# Designing a minibinder for a small secreted protein from Leotiomyceta

Target, a small secreted protein from Leotiomyceta (possibly one domain of it): MKFSAQIALVAATLAQAATVNVCKGQGKTECIPIDAPAFICTNLVSADGRPFISGYTDGAVCDIYSSSGCGGTGNTVDGEGWSRFPFNVWSVEC

Starting minibinder: SPLSPAELERRRRENKNAFSRKLLALIDERGADRSEAERLRLYKMFGVAVVELDGTFALIPSEEEAEELAEAMADVLFALVDQ

Predicted complex (target, then binder):
């Protein structure tokens, strides 16, 4: 494998994940941490059915979406995050 | 004798182009029956791979070997999408 080290470096980069904290309370309260693999749409699951209305990341810049499958309306989220999302968030992609 | 900076840069560009064209062709061919979302993800991962390999392209001896790297990289990208 002539390029095994180079392939491994790229694979490691592509396998990175951001932590996105998604929260059911305004002001980043009642949060759960989500591992969001790079370049993959991650659908959010709410066990009690309440929507995610605030959130922040570990410093990564991600896209938040109002529908599953990274559909609907989109915006960005970062380490500062949102005390109130501009819409209920049901998926994220980093 | 070692390559000049200009010759190294030319080799880097030629190998980058050969790699990029081959990998995009493989994504198009192998990804033709994938969803729009999966194809978009493959193209995003392609862009990351090109950036991460920028320092490698000058080290590749020929365009044929750059194309071989693209074939190996396609296997990685599709394995990640299939997870």
């Amino acid at each position: 494998m002539k390029f095994s080290a180079q392939i491994a470096l790229v694979a490691a980069t592509l396998a990175q994940a951001a932590t996105v904290n998604v929260c059911k309370g305004q002001g980043k309260t009642e949060c759960i941490p989500i591992d969001a693999p790079a370049f993959i749409c991650t659908n959010l699951v709410s066990a009690d059915g309440r929507p995610f209305i605030s959130g922040y990341t570990d410093g990564a810049v991600c896209d938040i979406y109002s529908s599953s499958g990274c559909g609907g309306t989109g915006n960005t989220v970062d380490g500062e995050g949102w005390s109130r999302f501009p819409f209920n968030v049901w998926s994220v992609e980093c | 004798s070692p390559l000049s900076p200009a010759e190294l840069e030319r080799r880097r560009r030629e190998n980058k182009n050969a790699f990029s064209r081959k990998l995009l062709a493989l994504i198009d061919e192998r990804g033709a029956d994938r969803s729009e979302a999966e194809r978009l993800r493959l193209y995003k991962m392609f862009g990351v791979a090109v950036v991460e390999l920028d320092g490698t392209f000058a080290l590749i001896p020929s365009e044929e070997e750059a194309e071989e790297l693209a074939e190996a990289m396609a296997d990685v990208l599709f394995a990640l999408v299939d997870q």

All structures and binding effects described here were predicted by computation, and none was measured in an experiment.

## M45W + T56V

In the binder's second helix, Met45 rested against the target's Leu14 and Phe39, and Thr56 met the target's Gln6. With both replaced, the modelled interaction got weaker, and the starting design remained the running best. The variant could not be placed reliably on the target. Tryptophan may be too bulky for the space, though the two effects could not be separated.

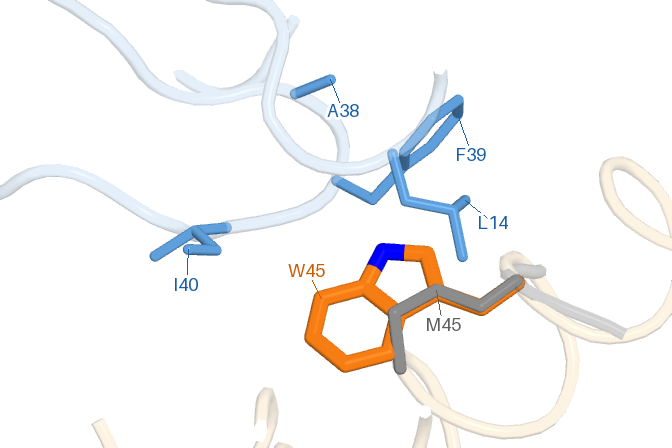
M45W overlaid on the earlier pose near Leu14 and Phe39, with the old side chain gray, the new one orange and target residues blue. Here and below, any dashes link polar atoms that lie close in one sampled model; the text follows the consensus of the predictions, so the two can differ.

## A49M + E65I + M73I

Ala49 in the second helix grazed the target's Val10, while Glu65 in the third grazed its Phe3. Met73, also in the third, lay against the target's Ile7 and Val10. Predicted affinity was lower, and the variant was dropped. Its binding position was uncertain, but a larger residue at 49 and a branched one at 73 may have fitted poorly around Val10.

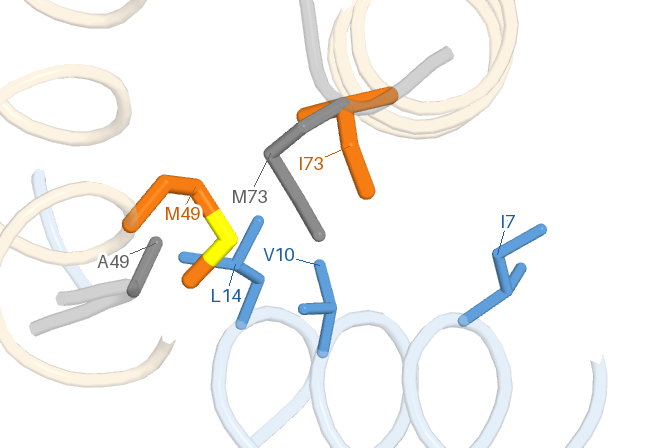
M73I and A49M with the target's Ile7, Val10 and Leu14.

## A49Q + A72E + V76E

Ala49 and Ala72 lightly brushed the target's Val10 and Ile7, respectively, and Val76 in the third helix sat against its Ala11. This set was predicted to be very harmful and was discarded. No dependable complex emerged. All three replacements aimed polar or charged groups at a nonpolar stretch of target helix, which probably offered little compensation for the water they would have to shed.

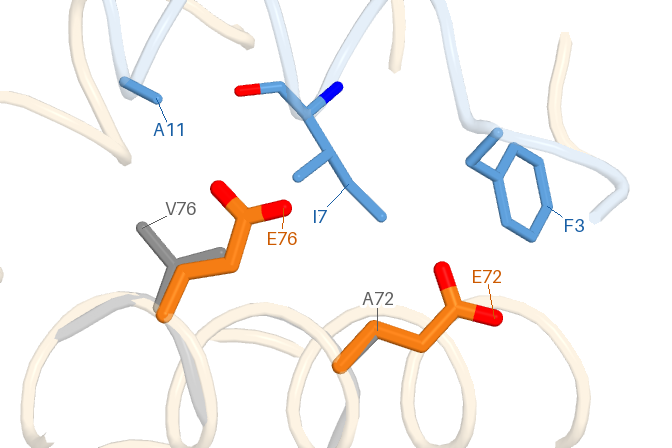
V76E and A72E overlaid on the earlier pose, with the target's Phe3, Ile7 and Ala11.

## L40R + L59H

Neither Leu40 nor Leu59, both in the binder's second helix, had a consistent partner on the target. Replacing them was predicted to be harmless but no help, so the starting design stayed. The new residues found no lasting partners either. Elsewhere, small shifts apparently cancelled out: the binder's Glu68 gained a salt bridge to the target's Lys2, for example, while Ile60 left the target's Phe3.

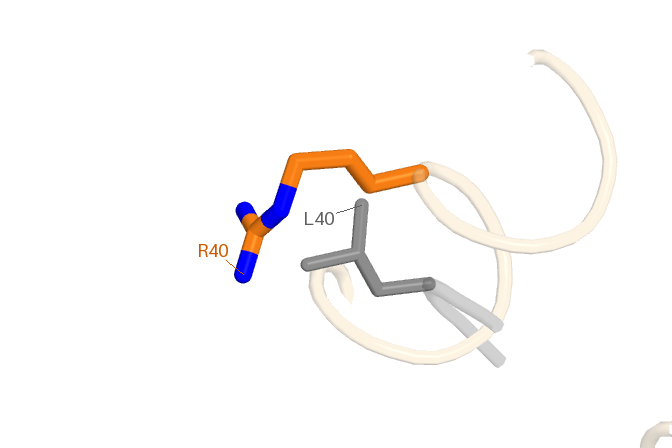
L40R, with no target residue close enough to be drawn.

## M45Y + T56Q + L69K

Met45 touched the target's Leu14 and Phe39, Thr56 its Gln6, and Leu69 in the third helix its Phe3 and Ile7. The combination was computed to be unfavorable and was not kept. The model gave no trustworthy arrangement of the two chains. Lys69 is a plausible culprit, since it would put a charge where leucine had covered hydrophobic side chains.

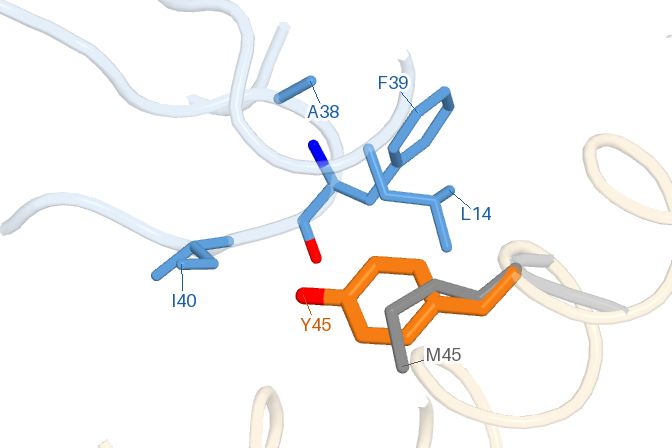
M45Y overlaid on the earlier pose, with the target's Leu14, Ala38, Phe39 and Ile40.

## R41V + L69R + M73D + L77I

Arg41 in the second helix leaned on the target's Ile40. Along the third, Leu69 covered the target's Phe3 and Ile7, Met73 covered Ile7 and Val10, and Leu77 just reached Leu14. The modelled interaction got much weaker, leaving the starting design in place. No reliable docking was found, most likely because charges at 69 and 73 spoiled the hydrophobic face of that helix.

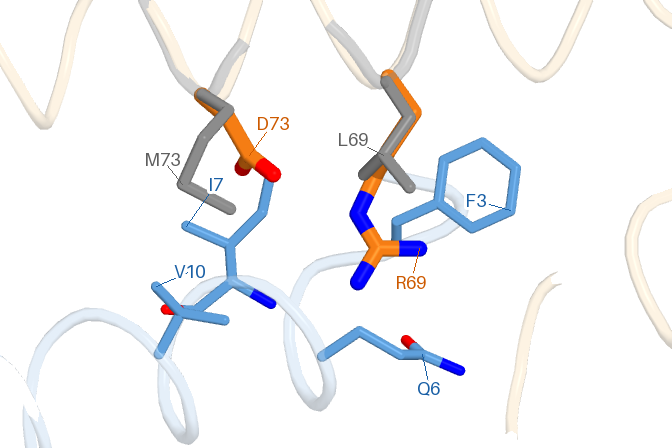
M73D and L69R overlaid on the earlier pose, with the target's Phe3, Gln6, Ile7 and Val10.

## L40R + R41T + M45Y + P61E

Leu40 and the loop residue Pro61 had no regular contact with the target. Arg41 touched the target's Ile40, and Met45 its Leu14 and Phe39. Predicted affinity was higher, and all four replacements entered the new running best.

Glu61 formed a salt bridge with the target's Lys2, which the binder's Glu65 now touched too. Thr41 and Tyr45 kept their predecessors' partners, while Arg40 grazed the target's Cys41 and Glu93. The new charge pair and an aromatic ring beside Phe39 could both have helped. Tyr45 was evidently tolerated, adding to the suspicion that its companions caused the earlier loss.

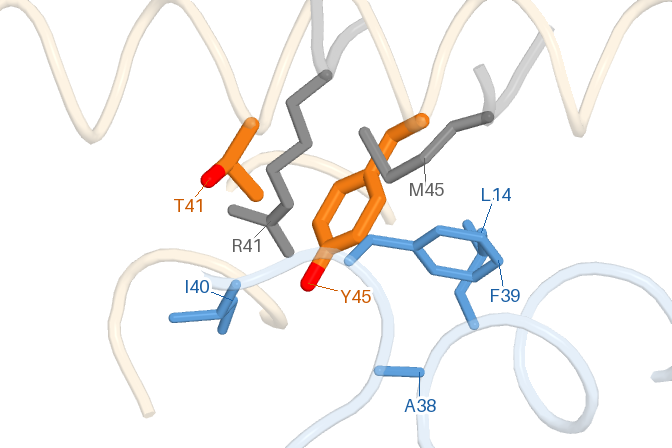
M45Y and R41T with the target's Leu14, Ala38, Phe39 and Ile40.

## T41V + V48A

In the second helix, Thr41 contacted the target's Ile40, and Val48 its Leu14 and Phe39. The change was computed to be roughly neutral, so the running best stood. Val41 still met Ile40, whereas Ala48 reached only Phe39. The binder's Glu52 gained contact with the target's Thr13, and Leu53 lost the target's Gln6. Reaching Leu14 from position 48 appeared to be dispensable.

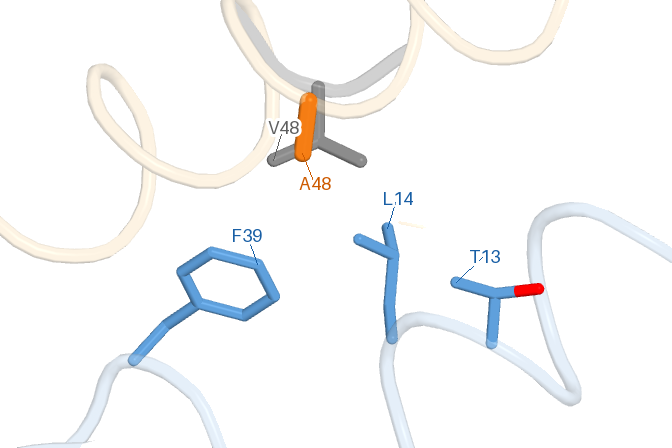
V48A with the target's Thr13, Leu14 and Phe39.

## A37L + G47E

Ala37 and Gly47 both sat in the second helix without consistently engaging the target. The modelled interaction got stronger, and this variant became the running best. Leu37 reached Gly69 in a target loop, plausibly extending the interface over a spot that glycine leaves open. Glu47 found no target partner, but it may have steadied the helix, since glutamate favors that shape more than glycine does.

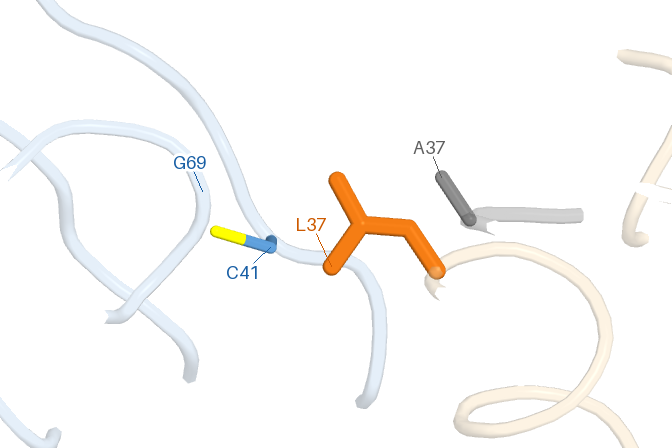
A37L with the target's Cys41 and Gly69.

## L53T + L69F + L80V

Leu53 in the second helix lay against the target's Gln6 and Val10. In the third, Leu69 met the target's Phe3 and Ile7, and Leu80 its Leu14. These replacements were predicted to be harmful and were left behind.

Thr53 kept Gln6 but lost Val10, Phe69 added Gln6 to its old partners, and Val80 still touched Leu14. The binder also gained a backbone hydrogen bond between Glu52 and the target's Gln6. These additions perhaps could not make up for poorer hydrophobic coverage from the shorter side chains.

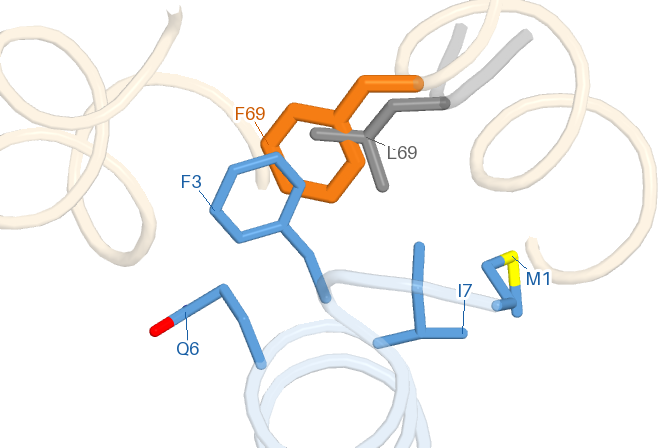
L69F with the target's Met1, Phe3, Gln6 and Ile7.

## Y45F + E52Y + E61D + E65D

Tyr45 contacted the target's Leu14 and Phe39, and Glu52 skimmed its Val10 and Thr13. Glu61 and Glu65 each formed a salt bridge with the target's Lys2, with Glu65 also touching Phe3. Predicted affinity fell, and the running best was retained.

Phe45 added the target's Ile40, and Tyr52 settled against its Leu9 and Thr13. However, Asp61 lost its salt bridge, Asp65 kept only the charge pairing, and the binder's Leu59 slipped off Phe3. The shorter acids may have held this end of the target less snugly.

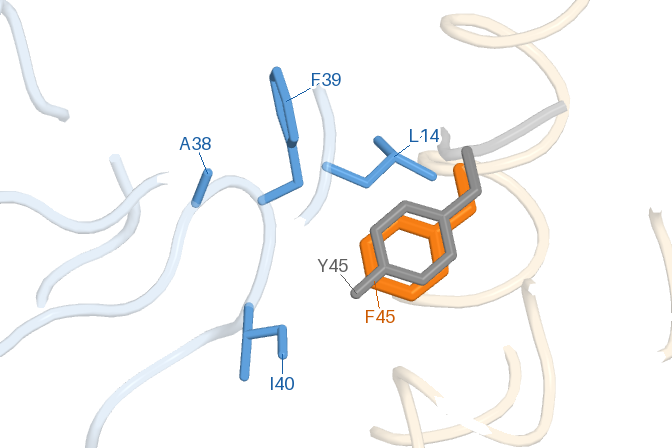
Y45F with the target's Leu14, Ala38, Phe39 and Ile40.

## Y45H + E65F

Tyr45 spanned the target's Leu14 and Phe39, while Glu65 paired with its Lys2 and lay against Phe3. The pair of replacements was computed to be strongly unfavorable and was rejected.

His45 held Leu14 but lost Phe39, and Phe65 had no persistent partner. The binder's Leu37 left the target's Gly69, Lys44 lost its salt bridge to the target's Glu93, and Leu69 came off Phe3. A smaller, more polar ring and a missing charge seem to have loosened both ends of the interface.

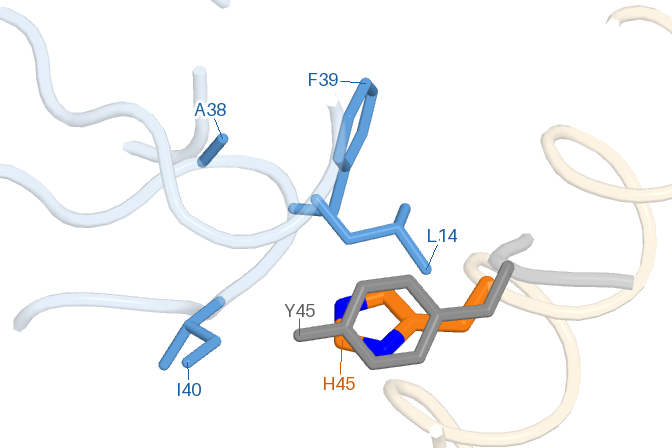
Y45H with the target's Leu14, Ala38, Phe39 and Ile40.

## L37V + K44R + E68K + M73Q

Leu37 touched the target's Gly69, and Lys44 in the second helix paired with its Glu93. Glu68 in the third brushed the target's Met1, while Met73 covered Ile7 and Val10. Predicted affinity was far lower, so none of these was carried forward. With no credible complex to inspect, the cause is uncertain. Gln73 would bring polarity into a hydrophobic patch, and Lys68 could repel the target's Lys2.

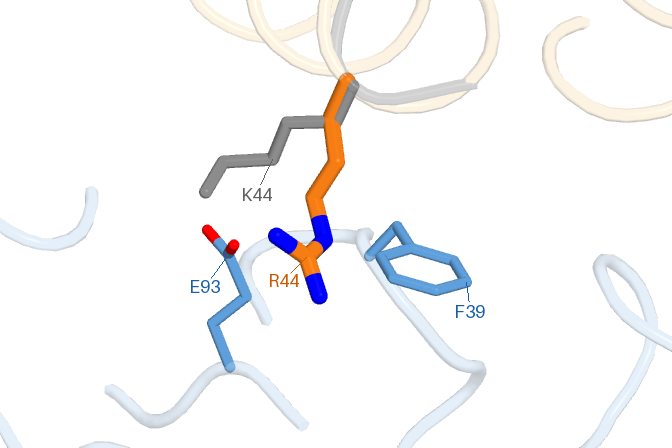
K44R overlaid on the earlier pose, with the target's Phe39 and Glu93.

## I60F + E65K + A72R

The loop residue Ile60 rested on the target's Phe3, Glu65 engaged its Lys2 and Phe3, and Ala72 lightly touched its Met1 and Ile7. The modelled interaction became much weaker, and the variant was set aside. Its placement on the target was unresolved. Charge is a likely reason, as Lys65 turned an attraction to Lys2 into a repulsion and Arg72 added more positive charge nearby.

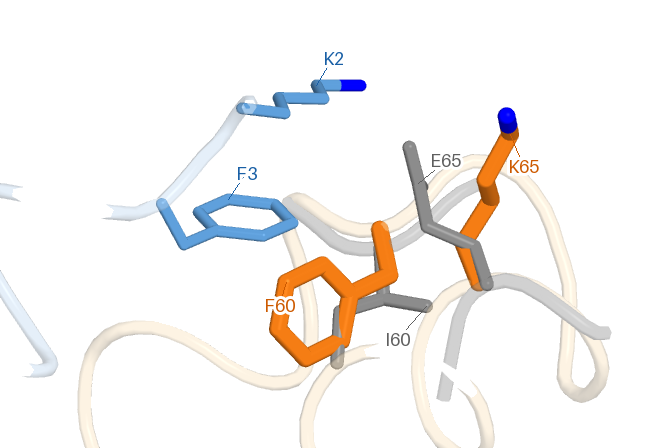
E65K and I60F overlaid on the earlier pose, with the target's Lys2 and Phe3.

## N17K + R40E + Y45M + E61D

Asn17 in the first helix had no stable target contact. Arg40 by now formed a salt bridge with the target's Glu93, Tyr45 met its Leu14 and Phe39, and Glu61 paired with its Lys2. This set was predicted to be severely harmful, and the running best held.

Lys17 stayed off the target, and Asp61 kept the salt bridge this time, so aspartate there can reach Lys2. Glu40 lost Glu93, and Met45 exchanged Phe39 for the target's Ile40. The charge reversal and the loss of the ring are the likelier explanations.

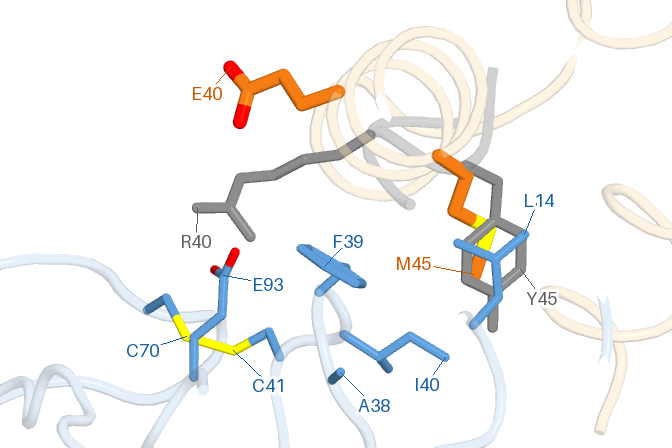
Y45M and R40E with target residues including Leu14, Phe39, Ile40 and Glu93.

## R13E + V48S + T56V

Arg13 in the first helix made no lasting contact with the target. Val48 touched the target's Leu14 and Phe39, and Thr56 now met its Phe3. Together the replacements were computed to be favorable, giving a new running best.

Val56 contacted both Phe3 and the target's Gln6, Ser48 kept only Phe39, and Glu13 remained off the interface. The binder's Thr41, Glu52 and Ala72 gained contact with the target's Phe39, Thr13 and Met1, respectively, although Glu65 left Phe3. Nonpolar valine may suit Phe3 better than threonine did, and a small residue at 48 may let the helix settle closer. In hindsight, Trp45 looks the likelier problem in the first variant, which also carried Val56.

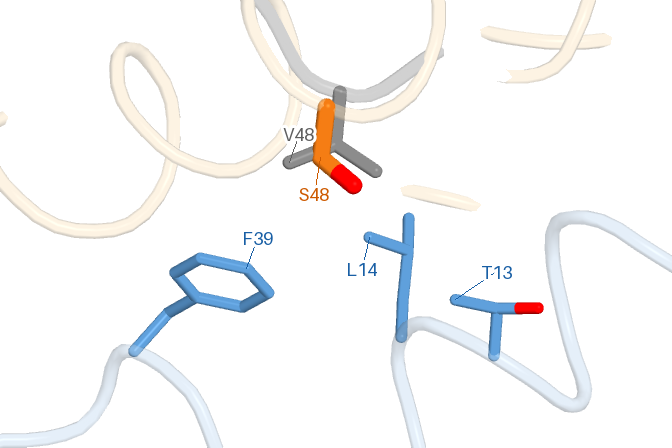
V48S with the target's Thr13, Leu14 and Phe39.

## T41L + S48Q

Thr41 lay against the target's Phe39 and hydrogen-bonded to its backbone, while Ser48 touched the same residue. With both enlarged, the modelled interaction got weaker, and the running best was unchanged.

Leu41 contacted Phe39 and the target's Ile40 but lacked the hydrogen bond, and Gln48 reached Phe39 and Leu14. Meanwhile, the binder's Leu37 left the target's Gly69, Arg40 lost its salt bridge to Glu93, and Lys44 came away from Phe39. The added bulk may have propped the helix away from the target.

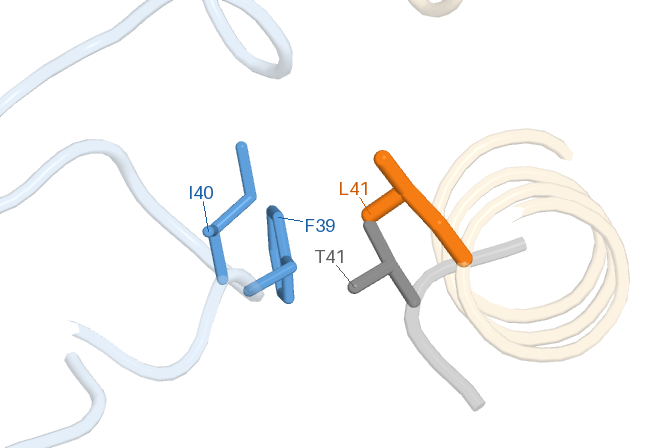
T41L with the target's Phe39 and Ile40.

## The final design and what the target favors

The best design overall came from the R13E + V48S + T56V variant and carried R13E + A37L + L40R + R41T + M45Y + G47E + V48S + T56V + P61E relative to the start. Its predicted affinity was far higher than the starting design's, and its interface was modelled with confidence.

Final minibinder: SPLSPAELERRREENKNAFSRKLLALIDERGADRSELERRTLYKYFESAVVELDGVFALIESEEEAEELAEAMADVLFALVDQ

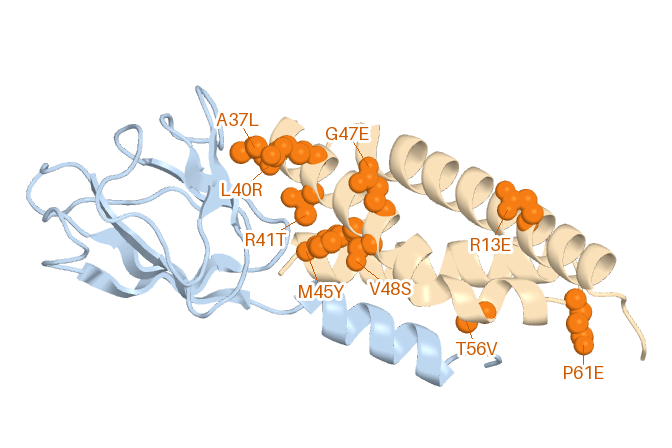
The whole final complex, with the target pale blue, the binder pale orange and side chains that differ from the start as orange spheres.

Because replacements always came in groups, the preferences at single positions are inferences. The predictions favor a hydrophobic face along the target's Phe3, Ile7, Val10, Ala11 and Leu14, supplied by the binder's Leu53, Val56, Leu59, Ile60, Leu69, Met73, Val76 and Leu80. Around the target's Phe39, they favor tyrosine at binder position 45 and compact residues at 41 and 48, with Thr41 offering a hydrogen bond to the target backbone. The binder's Leu37 extends this surface to the target's Gly69.

At the edges, the predictions favor complementary charges: the binder's Arg40 and Lys44 opposite the target's Glu93, and its Glu61 and Glu65 opposite the target's Lys2. They argue against reversing those charges, enlarging positions 41 and 48 together, or putting polar or charged side chains at binder positions 69, 73 and 76.